Interviewer: Which surface does the binder cover on our target, a dinitrogenase iron-molybdenum cofactor biosynthesis protein from Thermoprotei?

Designer: Mostly strands, plus a loop and part of a helix. Every structure and binding change here is computed from modelled interfaces, not measured.

Interviewer: The target is: MAMIIAIPTEVVGGSLQLSLHFGRAQYFTFVEVSDNNYRVLETVENPHKTHGRGEHGTLIELLKSRRVNAVVVGGIGPRALQDLIEVGIKVYYVPEGLSLELNDVVKALINDELEEVSEHYSIYRHHECEHHRH

The starting nanobody, numbered sequentially, is: QVQLQESGGGLVQAGGSLRLSCAASGTISNFFLVGWYRQAPGKERELVAGIFSGGVTYYADSVKSRFTISRDNAKNTVYLQMNSLKPEDTAVYYCAAIGVNNLSEVYWGQGTQVTVSS

The predicted pose of the binder on its target:
Amino acid sequence: MAMIIAIPTEVVGGSLQLSLHFGRAQYFTFVEVSDNNYRVLETVENPHKTHGRGEHGTLIELLKSRRVNAVVVGGIGPRALQDLIEVGIKVYYVPEGLSLELNDVVKALINDELEEVSEHYSIYRHHECEHHRH
Amino acid sequence: QVQLQESGGGLVQAGGSLRLSCAASGTISNFFLVGWYRQAPGKERELVAGIFSGGVTYYADSVKSRFTISRDNAKNTVYLQMNSLKPEDTAVYYCAAIGVNNLSEVYWGQGTQVTVSS
Repeated sequence: MAMIIAIPTEVVGGSLQLSLHFGRAQYFTFVEVSDNNYRVLETVENPHKTHGRGEHGTLIELLKSRRVNAVVVGGIGPRALQDLIEVGIKVYYVPEGLSLELNDVVKALINDELEEVSEHYSIYRHHECEHHRH
Repeated sequence: QVQLQESGGGLVQAGGSLRLSCAASGTISNFFLVGWYRQAPGKERELVAGIFSGGVTYYADSVKSRFTISRDNAKNTVYLQMNSLKPEDTAVYYCAAIGVNNLSEVYWGQGTQVTVSS
């Protein structure tokens, strides 16, 4: 069954990579994934690049209009995560140490190498309250 | 196969302009990214400007406001208008296309030399 994913992306060193800043990414790249294959559908500018109240609502509407089932992130704020969960969009996390190159990120999702964050929401919120810095 | 053919390079004085063209054998809108890379001697190849399949453009900071990328889907051609050229823009410019099904596979043109004299 095909899954449409949205990936926050930016150009780094001449290549398109996962952006570590979900809300302030340069672009969102939409990819259709089925079985062991994928097809890039489009890349759009992130509406959040321009400042203003209600920008999270604009991004959510963009994702819904593209029938997005999941997003892949390297980092995401708690408000954005909550907004995605509330509209039924799954969130997958790329752990430190994995390649951020777009092809590699998509292949990692296909190979079930990414952890789904929405199942671990309470754990994430718990650690947010601690001031243990390394 | 996909073939890309560049034209429009040459020698120009600083402050001048050139327009590069890239004609493709396939439909350009079927590519994730079609764009221009450049490589100066001793430097790594860098993406200078690109058009994603949805029409959104990218420009490297070093060329922003001076270069404009555009496409003509009817002619399967991508253009790079280069204004206010600087000696630092001297490089071989390559047209490139990246397919939607395998982002690691890049199709390259042969390259066209741009030389900006001071």

Each design mutates the incumbent, our best so far. Does S to L at position 53 enhance binding?

Designer: No, predicted binding falls sharply. In CDR2, S53 only grazes the target's L41 and E42. Leucine adds hydrophobic bulk, and the variant has no reliable placement. Such light contacts don't explain why.

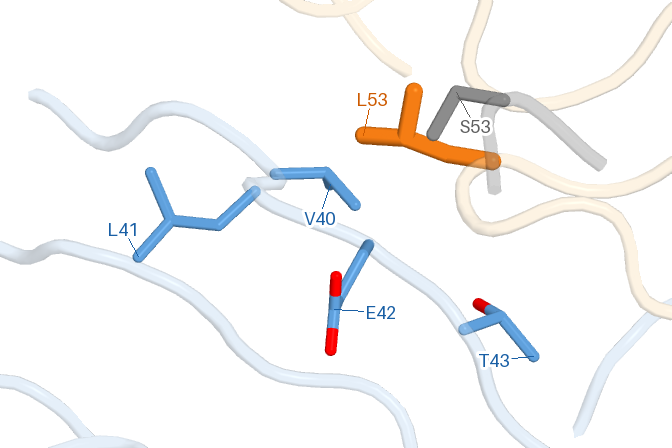
S to L at position 53, overlaid on the earlier pose near target V40, L41, E42 and T43, with the old side chain gray, the new orange and target residues blue. These views use one predicted model apiece and draw its polar contacts as dashes; only those that persist from model to model count as bonds in the text.

Interviewer: True or false: F to M at position 52 with N to K at 101 strengthens binding.

Designer: False; it is predicted to get far weaker, with no dependable pose. F52 rests against the target's L16, Y27 and T43, while CDR3's N101 brushes target Y38 and R39. Losing a flat ring could hurt, as could a positive charge near arginine.

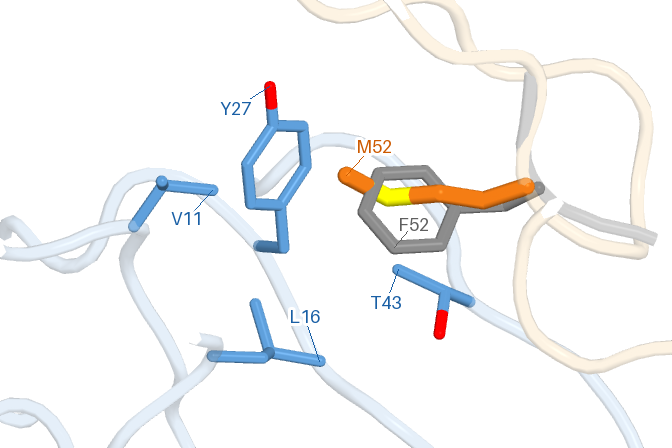
F to M at position 52, overlaid on the earlier pose near target V11, L16, Y27 and T43.

Interviewer: True or false: Y to V at position 58 with L to G at 103 would cost some binding.

Designer: True, a great deal in the model, which cannot settle on a pose. CDR2's Y58 leans on target V11. CDR3's L103 nestles among target Y38, V40, L102 and N103, its backbone hydrogen-bonding to Y38. Both mutations remove nonpolar surface, so either might contribute.

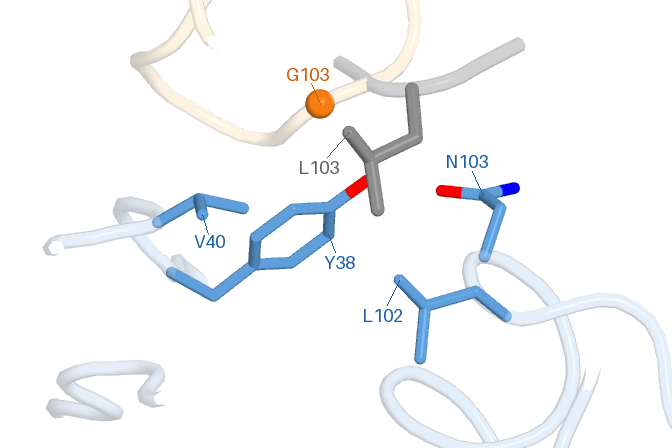
L to G at position 103, overlaid on the earlier pose near target Y38, V40, L102 and N103.

Interviewer: Does binding get worse or better with L to Y at position 103?

Designer: Much worse, most likely, and the pose becomes uncertain. This single mutation suggests that leucine's niche between the target's strand and helix poorly accommodates a longer, rigid ring with a hydroxyl.

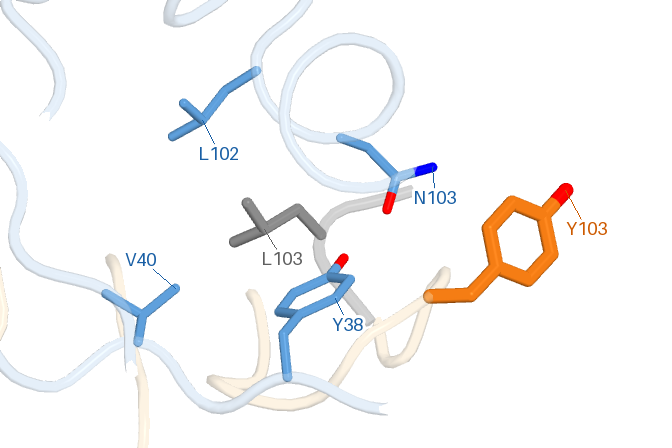
L to Y at position 103, overlaid on the earlier pose near target Y38, V40, L102 and N103.

Interviewer: Does F to L at position 32 with T to V at 57 enhance binding?

Designer: No, expected binding drops steeply, leaving no trustworthy pose. CDR1's F32 covers target L16 and V40, which leucine may cover less fully. T57 hydrogen-bonds to target Y27 through its backbone, something valine could also do, but neither mutation is isolated.

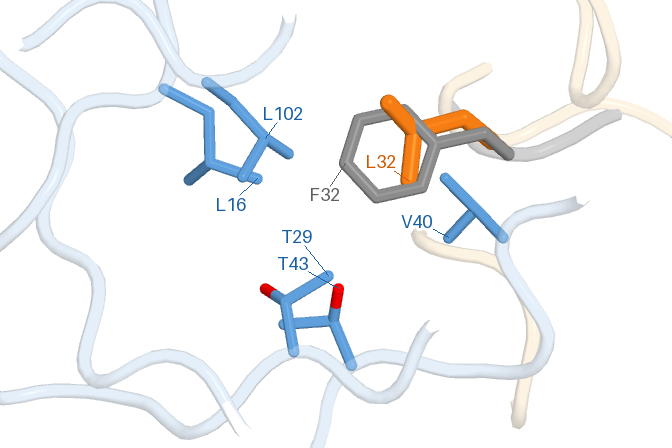
F to L at position 32, with target L16, T29, V40, T43 and L102.

Interviewer: True or false: V to W at position 100 with N to R at 101 strengthens binding.

Designer: False; the prediction is far weaker, without a firm pose. CDR3's V100 lies against target R39 and V40, pairing backbones with V40. Tryptophan might disturb that pairing, or the new arginine might repel R39.

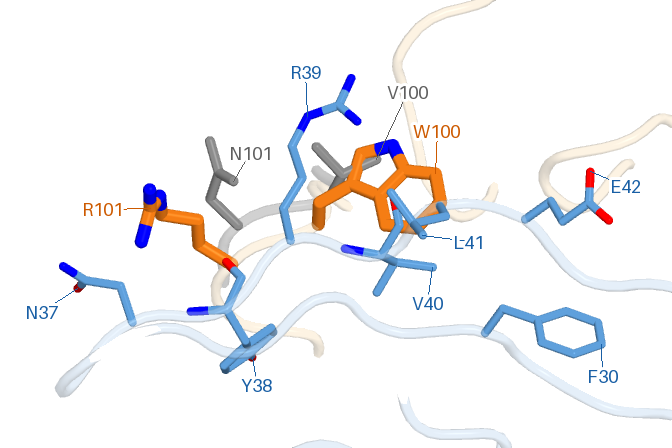
V to W at position 100 and N to R at 101, overlaid on the earlier pose near target Y38, R39, V40 and their neighbours.

Interviewer: True or false: Y to V at position 58, alone, would cost some binding.

Designer: True, predicted binding is weaker. Valine still reaches target V11, presumably burying less surface than the ring. The loss is milder than when glycine also replaced the binder's L103, implicating that glycine too.

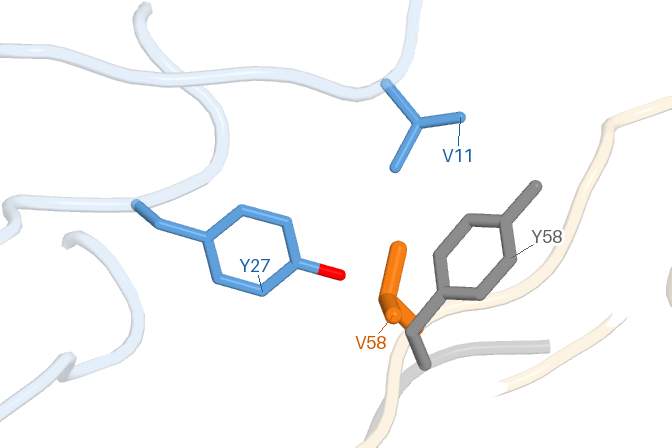
Y to V at position 58, with target V11 and Y27.

Interviewer: Is binding worse or better with F to L at position 52 and N to P at 102?

Designer: Far worse, most likely, with no convincing pose. Leucine lacks the flat face that F52 offers target L16, Y27 and T43. The binder's N102 only skims target Y38 and N103, but proline could distort CDR3.

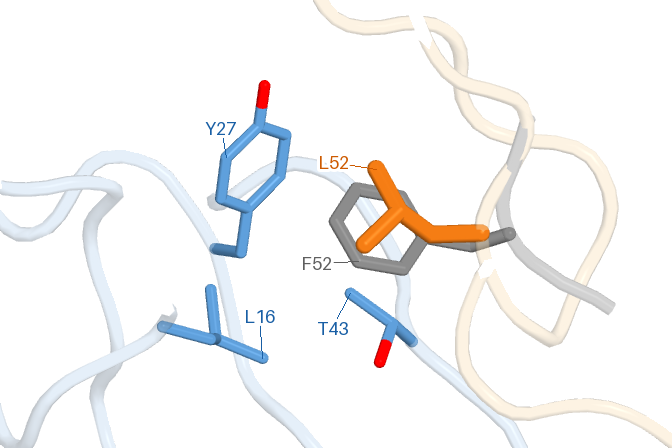
F to L at position 52, overlaid on the earlier pose near target L16, Y27 and T43.

Interviewer: Does F to L at position 52 with Y to D at 58 enhance binding?

Designer: No, computed binding is greatly reduced and the placement unresolved. Two rings go, and a charge arrives beside the target's hydrophobic V11. Every replacement of F52 has fared badly, though always alongside another mutation.

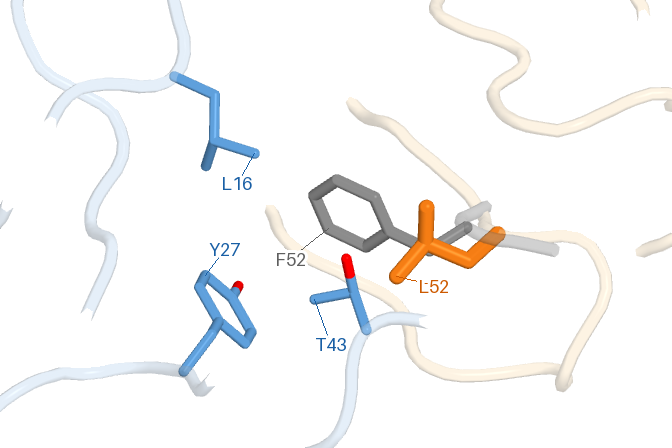
F to L at position 52, laid onto the earlier pose with target L16, Y27 and T43.

Interviewer: True or false: G to L at position 54 with S to T at 104 strengthens binding.

Designer: False; predicted binding is essentially unchanged, so the incumbent stays. The pose differs, however. CDR2's G54 has no lasting contact, whereas leucine meets target L20, P95 and E96, and position 104 loses its faint touch on target N103. This says little about the original site.

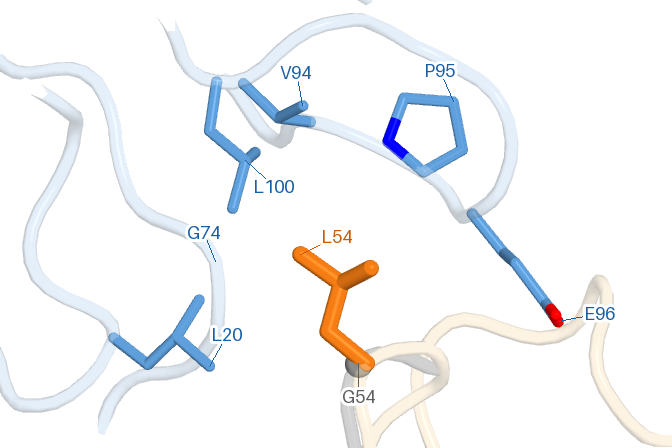
G to L at position 54, with the old binder laid onto the new pose near target L20, P95, E96 and their neighbours.

Interviewer: True or false: Y to V at position 58 with L to I at 103 would cost some binding.

Designer: True, the modelled loss is large and the pose unreliable. It exceeds the loss from valine alone, so even leucine's isomer seems unsuitable. Branching nearer the backbone may spoil the fit against target Y38 and L102.

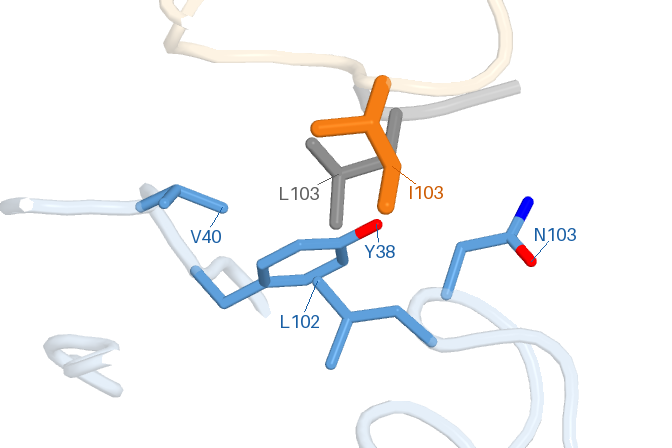
L to I at position 103, with target Y38, V40, L102 and N103.

Interviewer: Does binding get worse or better with V to A at position 56?

Designer: Better, most likely, making this the new incumbent. V56 presses against target Y27 and V44, while alanine only lightly meets those two, T43 and E45. Lighter contact doesn't itself explain a gain, but a smaller side chain may let CDR2 settle more comfortably.

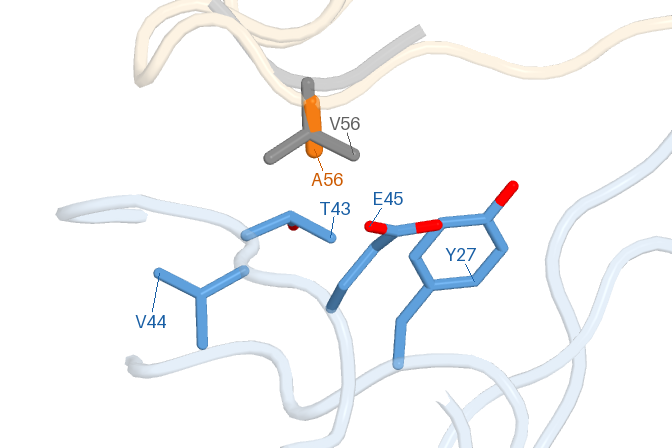
V to A at position 56, with target Y27, T43, V44 and E45.

Interviewer: Does S to L at position 53 with V to Y at 100 enhance the new incumbent's binding?

Designer: Yes, in the prediction, and both carry forward. L53 now lies against target V40 and L41 and forms a backbone-to-backbone hydrogen bond with T43. Y100 keeps the R39 contact and backbone bond to V40, though no longer packing against V40. The binder's N101 gains target R39, while its L103 loses V40. This same leucine fared badly alone, so it apparently depends on A56, Y100 or both.

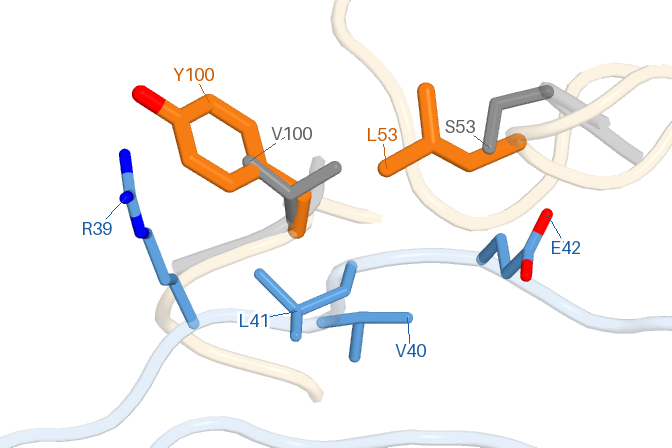
V to Y at position 100 and S to L at 53, with target R39, V40, L41 and E42.

Interviewer: True or false: Y to A at position 100 with S to D at 104 strengthens binding.

Designer: True, predicted binding improves, and this becomes the incumbent. Alanine gives up target R39 but retains the backbone bond to V40, so the ring looks dispensable. S104 only grazes the target helix, whereas aspartate hydrogen-bonds to its N103 and forms a salt bridge with K107. That charge pairing is a plausible cause, though the mutations come together.

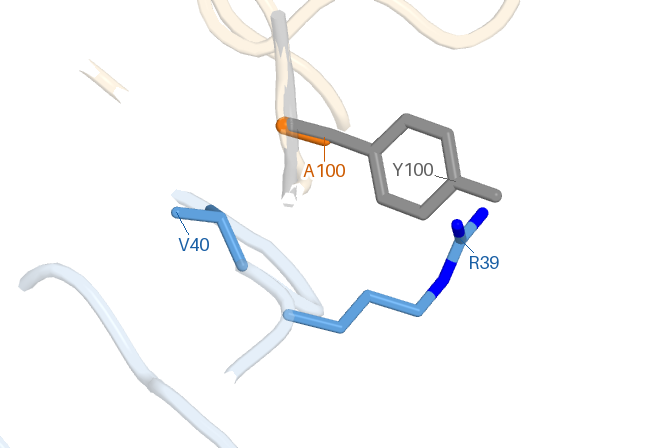
Y to A at position 100, with target R39 and V40.

Interviewer: True or false: G to N at position 99 with D to G at 104 would cost some binding.

Designer: True, a large predicted loss, with no secure pose. Glycine at 104 cannot make aspartate's links to target N103 and K107. The binder's G99 has no steady contact, but replacing it could strain CDR3.

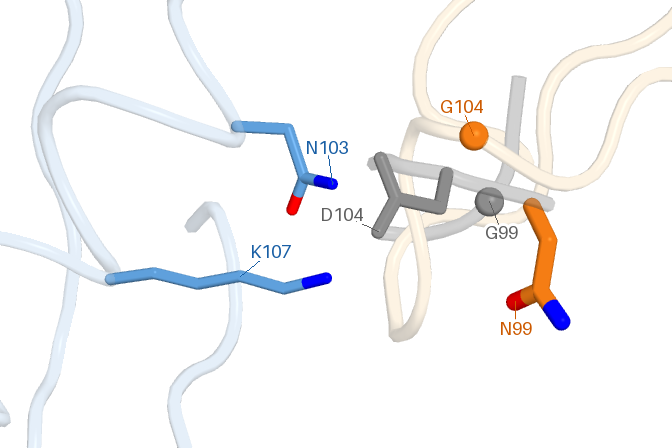
D to G at position 104 and G to N at 99, with target N103 and K107.

Interviewer: Which design is best overall?

Designer: The one carrying L53, A56, A100 and D104, predicted to bind far better than the start through a confidently modelled interface.

Its sequence is: QVQLQESGGGLVQAGGSLRLSCAASGTISNFFLVGWYRQAPGKERELVAGIFLGGATYYADSVKSRFTISRDNAKNTVYLQMNSLKPEDTAVYYCAAIGANNLDEVYWGQGTQVTVSS

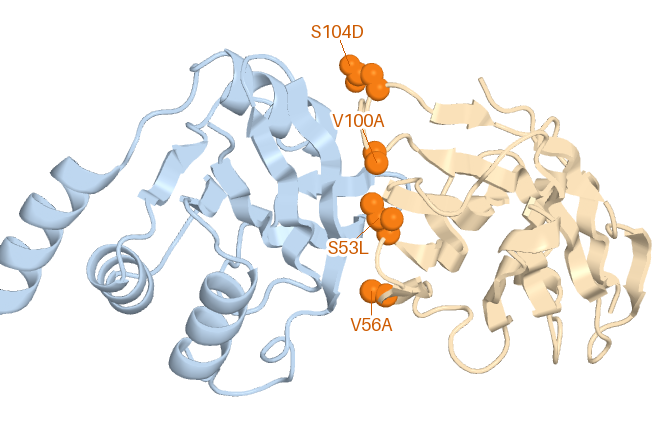
The final complex, target pale blue and binder pale orange, with side chains that differ from the start as orange spheres.

Interviewer: What does this target want from a binder?

Designer: The predictions favor hydrophobic cover anchored by backbone hydrogen bonds. They favor keeping aromatic F32, F52 and Y58 over the target's V11, L16, Y27 and V40, although only Y58 is changed in isolation. Binder position 103 prefers leucine against target Y38 and L102. Backbone bonds run from binder 53, 57, 100 and 103 to target T43, Y27, V40 and Y38 respectively, while framework Y37 and L47 meet the target's loop at G13 and G14.

They also favor a small side chain at binder position 56, leucine at 53 given the accompanying changes, and aspartate at 104 facing target K107. Alanine suffices at 100. They argue against shrinking those aromatics, replacing L103 and, more tentatively, putting a positive charge at 101 beside the target's R39.